# Fitting a minibinder to an oily patch with a charged rim

How do you cover a hydrophobic surface that is hemmed in by charges? That is the problem at this site on an IrrE N-terminal-like domain-containing protein from Chloroflexi bacterium RBG_13_46_14. Its helices offer leucines to pack against, but beside them sit glutamates and arginines that need water or a polar partner.

Target sequence: MFELFKSEFKKWQERFGLNGYHIFFKYEPIDGSFANITINQGDMVATVRLNSKPDKEEKPFIDVKRSAKHEAVHLLCGRLHQDGGYRYCSSSEINEAEEELVNRLVNLIPDYE

Starting binder, 75 residues long: SDAIAKAFVQVIRENPDDQKLVQEALDALVAYRYAAEVGVLGKGPLTPEQQAELDQKLRDAKAAVESGNYEEYLQ

Here is the predicted structure of the unmutated complex.
Amino acid sequence: MFELFKSEFKKWQERFGLNGYHIFFKYEPIDGSFANITINQGDMVATVRLNSKPDKEEKPFIDVKRSAKHEAVHLLCGRLHQDGGYRYCSSSEINEAEEELVNRLVNLIPDYE
Amino acid sequence: SDAIAKAFVQVIRENPDDQKLVQEALDALVAYRYAAEVGVLGKGPLTPEQQAELDQKLRDAKAAVESGNYEEYLQ
Repeated sequence: MFELFKSEFKKWQERFGLNGYHIFFKYEPIDGSFANITINQGDMVATVRLNSKPDKEEKPFIDVKRSAKHEAVHLLCGRLHQDGGYRYCSSSEINEAEEELVNRLVNLIPDYE
Repeated sequence: SDAIAKAFVQVIRENPDDQKLVQEALDALVAYRYAAEVGVLGKGPLTPEQQAELDQKLRDAKAAVESGNYEEYLQ
């Protein structure tokens, strides 16, 4: 599970042209999500976490590949907002509008062979 | 073709009445195209001159969204 998550994230990171970021992967309990990302744009560092203890009701619906894609799209949007100078995404929290954008992009960007 | 740019365009075309989402997606699209044009997406930050160029493009995009005249960005 965690190894698949890491390999899928790195695949998307490369496809998005984001290999300039140093990624720290963690497999640990997190509240209220299957995965998350914390981005330090100034250092080009991000911590990507996979929840090691997801809620029992959510386990059948966990898609590790989709979760990795979702966090990689957050990294893409974070870089674009940093370049735009109109928004800074260095904290662990992403506002509701950006989460909506990310969720839509995950559905629209095709999975590649 | 560029699947990332197309995805941003499709978010905008599918949600024309959600002005906050349209603005955020268009800003991202403009920044993405600029970073690709100048070759910096996978590299470090923009130079001060590049940042100033992008800032102007973003101001123009904001005005286009506010006037409802942003279709040319979607091409």

Every structure and outcome here is computed from a model of the interface, and none is measured.

At the start, the binder's helix 1 lies against target Phe16, Leu105 and Leu108. Helix 2 runs past target Leu101 and Leu80, the following loop hydrogen bonds to target Gly17 and Arg79, and helix 3 meets target Asp83 and Gly84. Each variant applies a set of swaps to the best design so far.

## Helix 2 and the acidic rim

The first variant changes glutamate 24 to leucine and alanine 31 to proline, and predicted affinity rises sharply. Binder Glu24 sits near the like charge of target Glu98, whereas leucine packs against target Tyr86, Ala97 and Glu98. Trading repulsion for packing is a plausible source of the gain. However, binder Pro31 gives up alanine's contact with target Leu80 and the whole pose shifts, bringing binder Phe8 onto target Leu76 and Cys77, so neither swap can take sole credit. Both are carried forward.

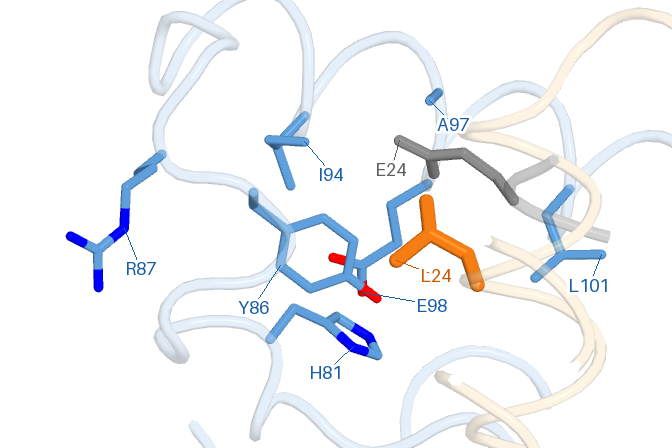
Glutamate 24 to leucine near target Tyr86, Ala97 and Glu98, with the old side chain gray, the new one orange and target residues blue. The close-ups each come from a single predicted structure, whose polar contacts are dashed; the text counts only contacts that most of the models share.

Next come phenylalanine 8 to methionine, aspartate 27 to tryptophan and lysine 62 to asparagine, a set that is far inferior by the score. On helix 1, Met8 loses target Cys77. On helix 2, Trp27 exchanges a hydrogen bond to target Tyr86 for contact with Gly85, the target residue that helix 3's Asn62 no longer reaches. Any of these losses could matter.

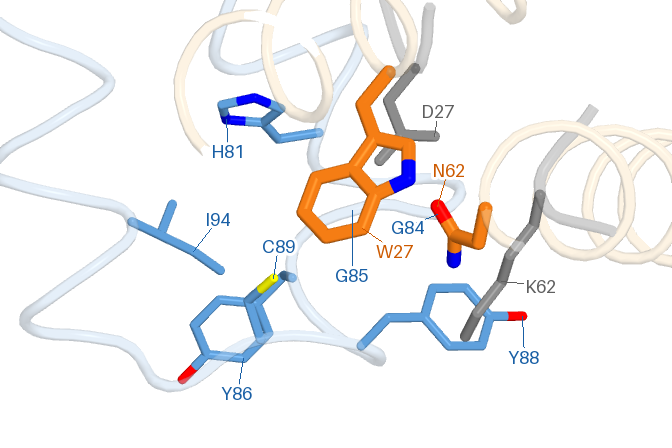
Aspartate 27 to tryptophan and lysine 62 to asparagine, near target Gly85 and Tyr86.

Swapping lysine 20 to alanine, glutamine 23 to arginine and alanine 25 to lysine is predicted to weaken binding greatly. The original residues touch target Cys89, Tyr86 and Leu101, respectively, but the variant cannot be placed reliably. A charged lysine facing a leucine is one suspect.

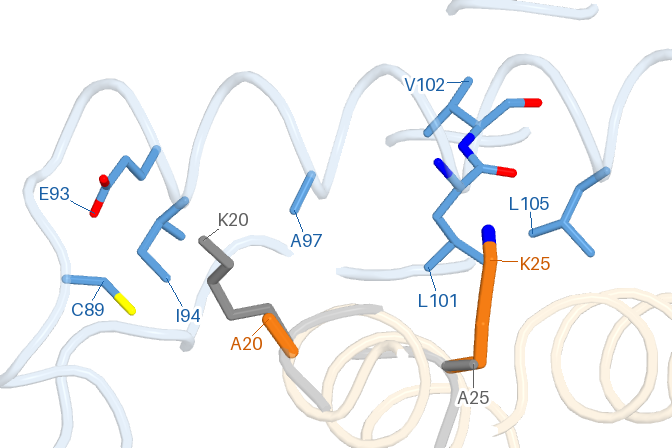
Lysine 20 to alanine and alanine 25 to lysine, overlaid on the earlier pose near target Cys89 and Leu101.

With aspartate 18 to valine and alanine 28 to threonine, predicted affinity falls steeply. Binder Asp18, in the loop before helix 2, lies near target Glu100, while binder Ala28 rests on target Cys77. Removing a like charge looks helpful on paper, and without a trustworthy pose the loss goes unexplained.

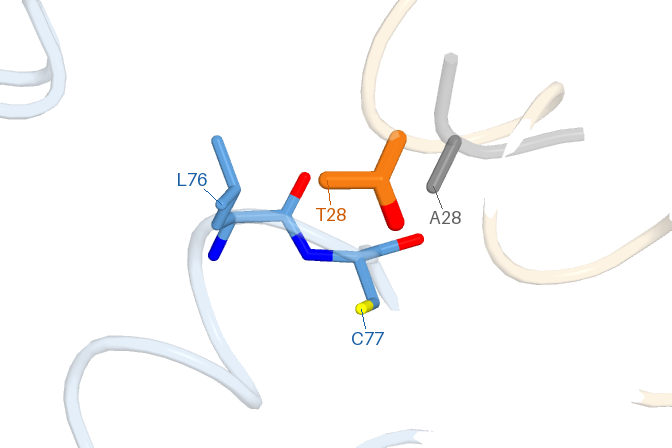
Alanine 28 to threonine, overlaid on the earlier pose beside target Leu76 and Cys77.

## Helix 1 and its neighbors

Changing glutamate 14 to aspartate, aspartate 18 to phenylalanine and tyrosine 32 to arginine gives a much inferior score. Beforehand, binder Glu14 only brushes target Arg104, and binder Tyr32 grazes target Phe16 and Leu76. Arginine may suit those oily neighbors poorly, though the new complex is too uncertain to tell.

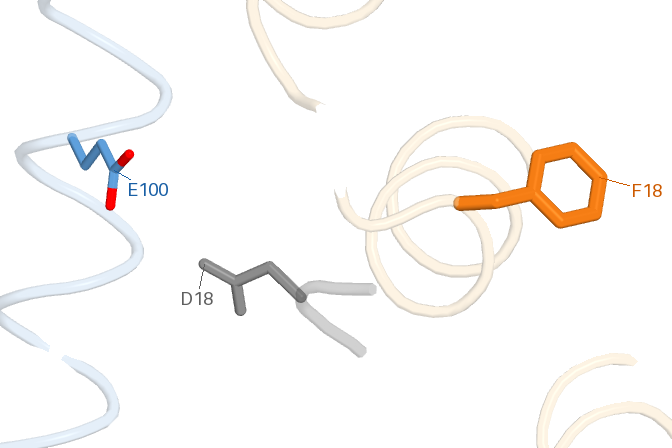
Aspartate 18 to phenylalanine, overlaid on the earlier pose near target Glu100.

Phenylalanine 8 to tryptophan, glutamate 14 to arginine and alanine 25 to valine together bring a large fall in predicted affinity. Binder Phe8 nestles among target Leu76, Cys77 and Leu105, and binder Ala25 meets target Leu101. No convincing pose emerges, perhaps because the larger side chains overfill this patch.

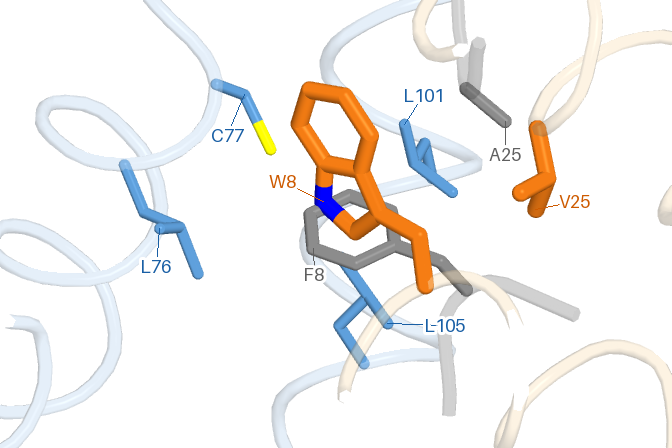
Phenylalanine 8 to tryptophan and alanine 25 to valine, with target Leu76, Cys77, Leu101 and Leu105.

Phenylalanine 8 to tryptophan returns with aspartate 18 to glutamate and glycine 42 to lysine, and modelled binding is again much weaker. The pose is again unreliable. Suspicion falls on the shared tryptophan, although this variant also replaces binder Gly42, whose backbone hydrogen bonds to that of target Gly17.

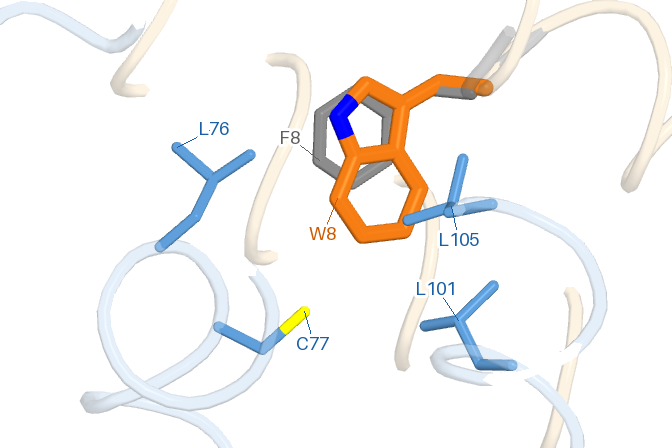
Phenylalanine 8 to tryptophan among target Leu76, Cys77 and Leu105.

## The edges and connecting loops

A variant with aspartate 2 to serine, alanine 36 to glutamate and lysine 62 to glutamate is far inferior by the score. Binder positions 2 and 36 make no lasting contact before or after, and position 62 merely loosens its hold on target Gly85. That hardly explains the size of the drop, although added negative charge near an acidic site may contribute.

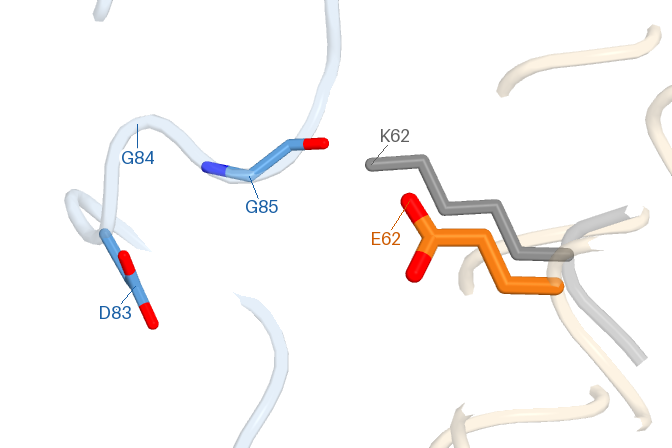
Lysine 62 to glutamate near target Asp83, Gly84 and Gly85.

Glutamine 19 to glutamate and alanine 35 to glutamate leave predicted affinity essentially unchanged. Binder position 19 stays clear of the target, while binder Glu35 gains a salt bridge to target Arg79. Such pairs often barely repay the cost of shedding water. Neither swap is kept.

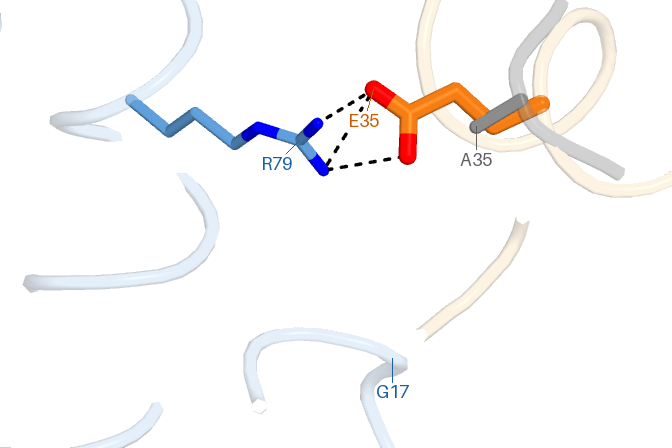
Alanine 35 to glutamate, with target Gly17 and Arg79.

Alanine 3 to isoleucine, lysine 20 to asparagine and aspartate 27 to isoleucine are predicted to weaken binding. Binder position 3 still meets target Pro110, but binder Asn20 loses target Cys89, and binder Ile27 replaces the hydrogen bond to target Tyr86 with glancing contacts. The pose shifts, and its new contacts apparently fail to cover the losses.

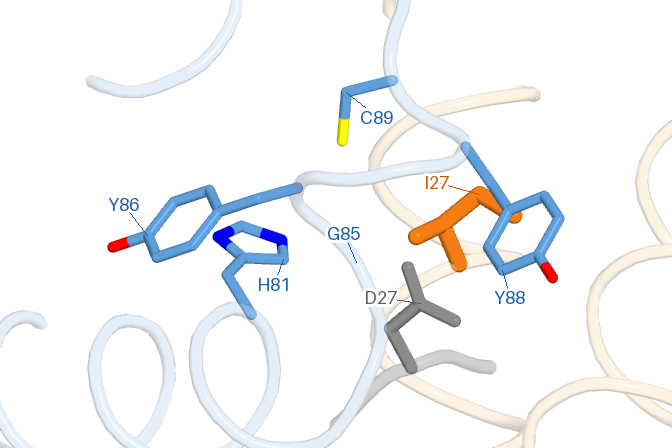
Aspartate 27 to isoleucine near target His81, Tyr86 and Tyr88.

After isoleucine 4 to valine and glycine 44 to leucine, predicted affinity falls a long way. Binder Val4 retains target Phe16 and adds Ile109, but binder Leu44 finds no stable partner. The binder moves, and its Leu41 and Gly42 both lose target Gly17. Glycine allows backbone shapes that leucine resists, which may matter in this loop.

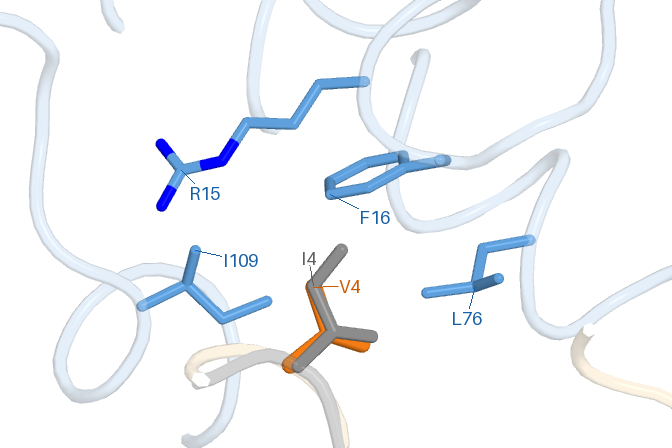
Isoleucine 4 to valine beside target Phe16 and Ile109.

Combining glutamine 23 to phenylalanine, tyrosine 34 to phenylalanine and glycine 42 to serine scores about level, and the set is not kept. Binder Phe23 adds contact with target Gly85, while binder position 34 remains unengaged. Hydrogen bonds from binder positions 42 and 27 to target Gly17 and Tyr86 disappear, so gains and losses may cancel.

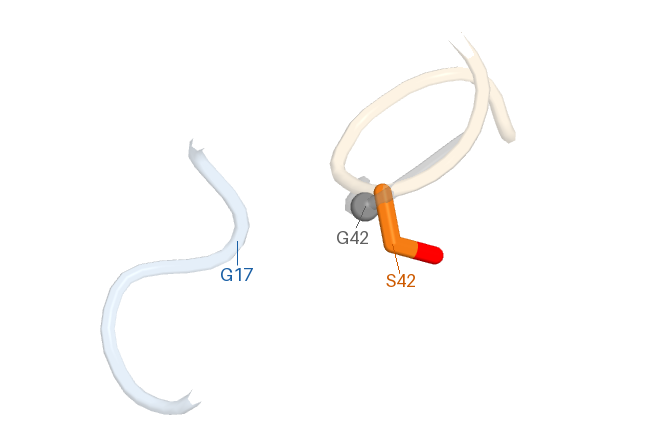
Glycine 42 to serine beside target Gly17.

The variant with alanine 3 to valine, isoleucine 4 to threonine and aspartate 18 to glutamate is inferior by the score. Each position keeps its target neighbor (Pro110, Phe16 and Glu100, respectively), but binder Val11 loses target Leu101. Threonine also offers that phenylalanine less nonpolar surface, a possible further cost.

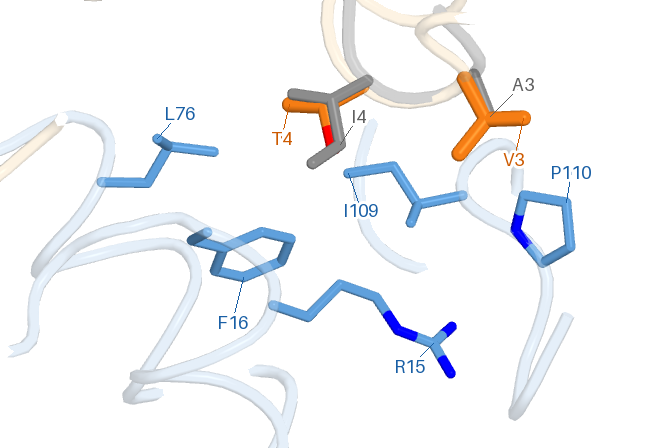
Isoleucine 4 to threonine and alanine 3 to valine, near target Phe16 and Pro110.

Asparagine 15 to tyrosine, aspartate 18 to serine and lysine 62 to leucine are predicted to weaken binding severely. Binder Asn15 hydrogen bonds to target Arg104, an arrangement that bulky tyrosine may not reproduce. With no dependable model of the new complex, this remains a guess.

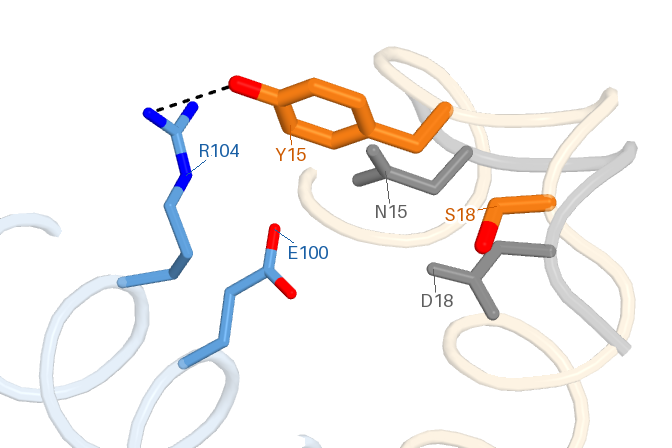
Asparagine 15 to tyrosine and aspartate 18 to serine, near target Glu100 and Arg104.

## Around target Leu80, His81 and Tyr88

With aspartate 27 to leucine, alanine 28 to threonine and alanine 35 to glutamate, predicted affinity rises. In a shifted pose, binder Leu27 packs against target Tyr88, replacing aspartate's hydrogen bond to target Tyr86. Binder position 28 leaves target Cys77 for Leu80 and His81, hydrogen bonding to the histidine. Threonine, with both a methyl and a hydroxyl, suits such mixed surroundings. Binder Glu35 here lies near the like charge of target Asp83.

Thr28 also appears in an earlier losing variant and Glu35 in a neutral one, so the benefit may depend on their company. All three swaps join the best design so far.

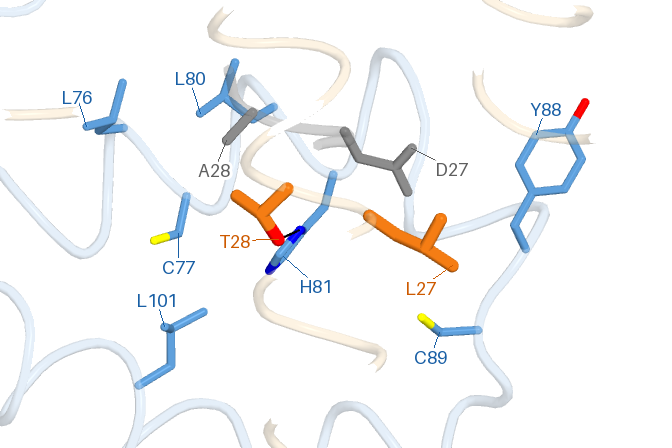
Alanine 28 to threonine and aspartate 27 to leucine, with target Leu80, His81 and Tyr88.

On this background, alanine 7 to serine and tyrosine 32 to phenylalanine prove far inferior by the score. Binder Ser7 adds hydrogen bonds to the backbone of target Leu108 and Ile109, and binder Phe32 keeps tyrosine's contact with target Leu80. The contacts do not account for this result.

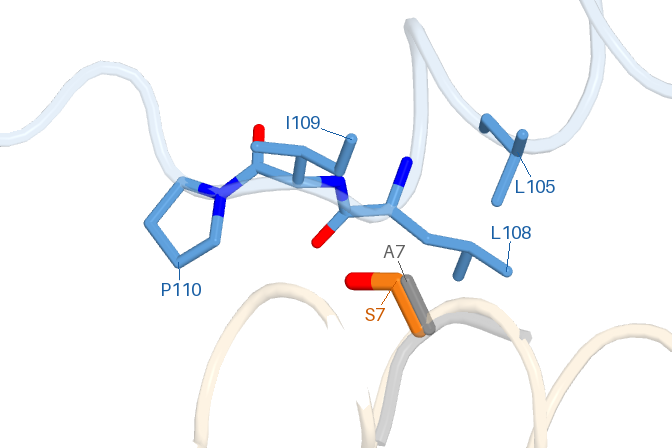
Alanine 7 to serine beside target Leu108 and Ile109.

Leucine 24 to methionine, alanine 25 to tryptophan and leucine 58 to tyrosine send predicted affinity sharply down. In the best design so far, Leu24 sits among target His81, Ile94, Ala97, Glu98 and Leu101. Binder Ala25 skims target Leu101, and binder Leu58 meets target Gly84 and Tyr88. The variant has no credible pose, possibly because the extra bulk cannot fit.

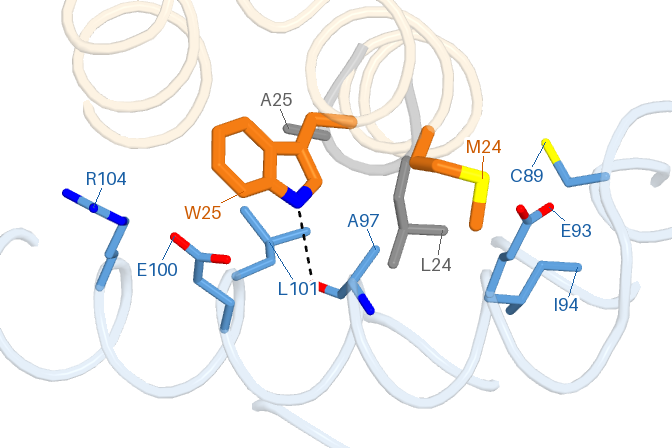
Leucine 24 to methionine and alanine 25 to tryptophan, near target Ile94, Ala97 and Leu101.

Swapping tyrosine 32 to valine and lysine 62 to arginine is predicted to weaken binding greatly. Binder position 32 moves from target Leu80 to Leu76, and binder Arg62 touches target Tyr88 without lysine's hydrogen bond to its backbone. Binder Phe8, Gln23 and Leu24 also lose target Leu101, Glu93 and His81, respectively, suggesting a disturbance across the interface.

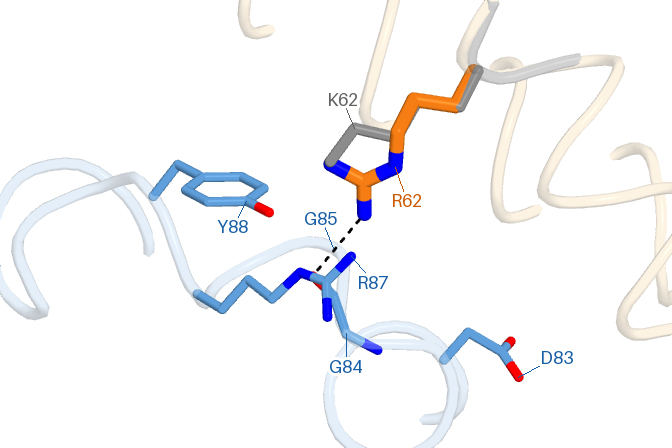
Lysine 62 to arginine near target Arg87 and Tyr88, with the old binder overlaid on the new pose.

Leucine 21 to isoleucine, tyrosine 32 to tryptophan and leucine 58 to methionine yield a much inferior score. Binder Ile21 trades target Leu101 for Ala97, and binder Met58 loses target Gly84 and Tyr88. Binder Trp32 leaves target Leu80 for Leu76 and a hydrogen bond to the backbone of target Phe16. The shifted pose shares the previous variant's losses at binder Phe8, Gln23 and Leu24, which may outweigh the new bond.

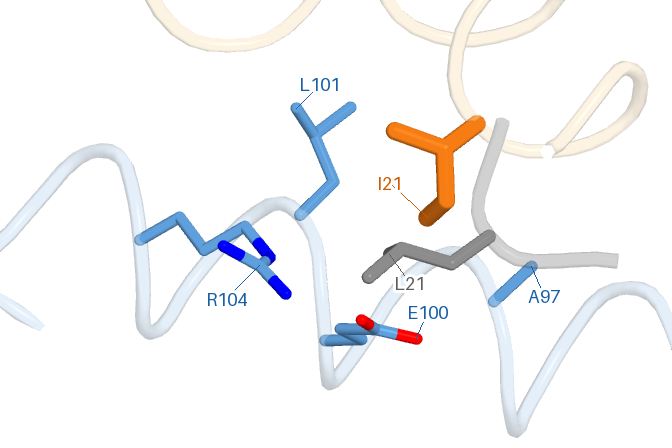
Leucine 21 to isoleucine near target Ala97, Glu100 and Leu101.

## The whole interface

The best design overall carries glutamate 24 to leucine, aspartate 27 to leucine, alanine 28 to threonine, alanine 31 to proline and alanine 35 to glutamate, all in helix 2. It is far superior to the start by the score, and its interface is predicted with confidence.

Final sequence: SDAIAKAFVQVIRENPDDQKLVQLALLTLVPYRYEAEVGVLGKGPLTPEQQAELDQKLRDAKAAVESGNYEEYLQ

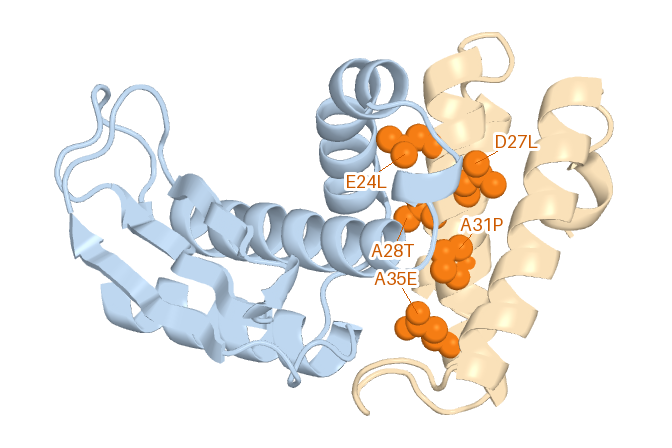
The final complex, with the target pale blue, the binder pale orange and side chains that differ from the start as orange spheres.

The predictions favor a hydrophobic center of moderate bulk: binder Phe8 on target Leu101 and Leu105, leucines at binder positions 21 and 24 around target Leu101, and binder Leu27 and Leu58 on target Tyr88. A small, partly polar Thr28 on the binder meets target His81, while binder Tyr32 covers target Leu80 and binder Ile4 covers target Phe16. At the rim they favor polar partners, with binder Glu14 and Asn15 engaging target Arg104, and binder Lys20, Asp55 and Lys62 engaging target Glu96, Arg87 and the Tyr88 backbone, respectively.

Because the swaps come in groups, the warnings are tentative. On the binder, the predictions disfavor an acid at 24, extra bulk at 8 or 25, and replacing Tyr32, Gly44 or Lys62. Even Asp18, despite its like-charged neighbor, is never replaced in a superior variant. Above all, they favor preserving the central packing over adding an isolated hydrogen bond or salt bridge.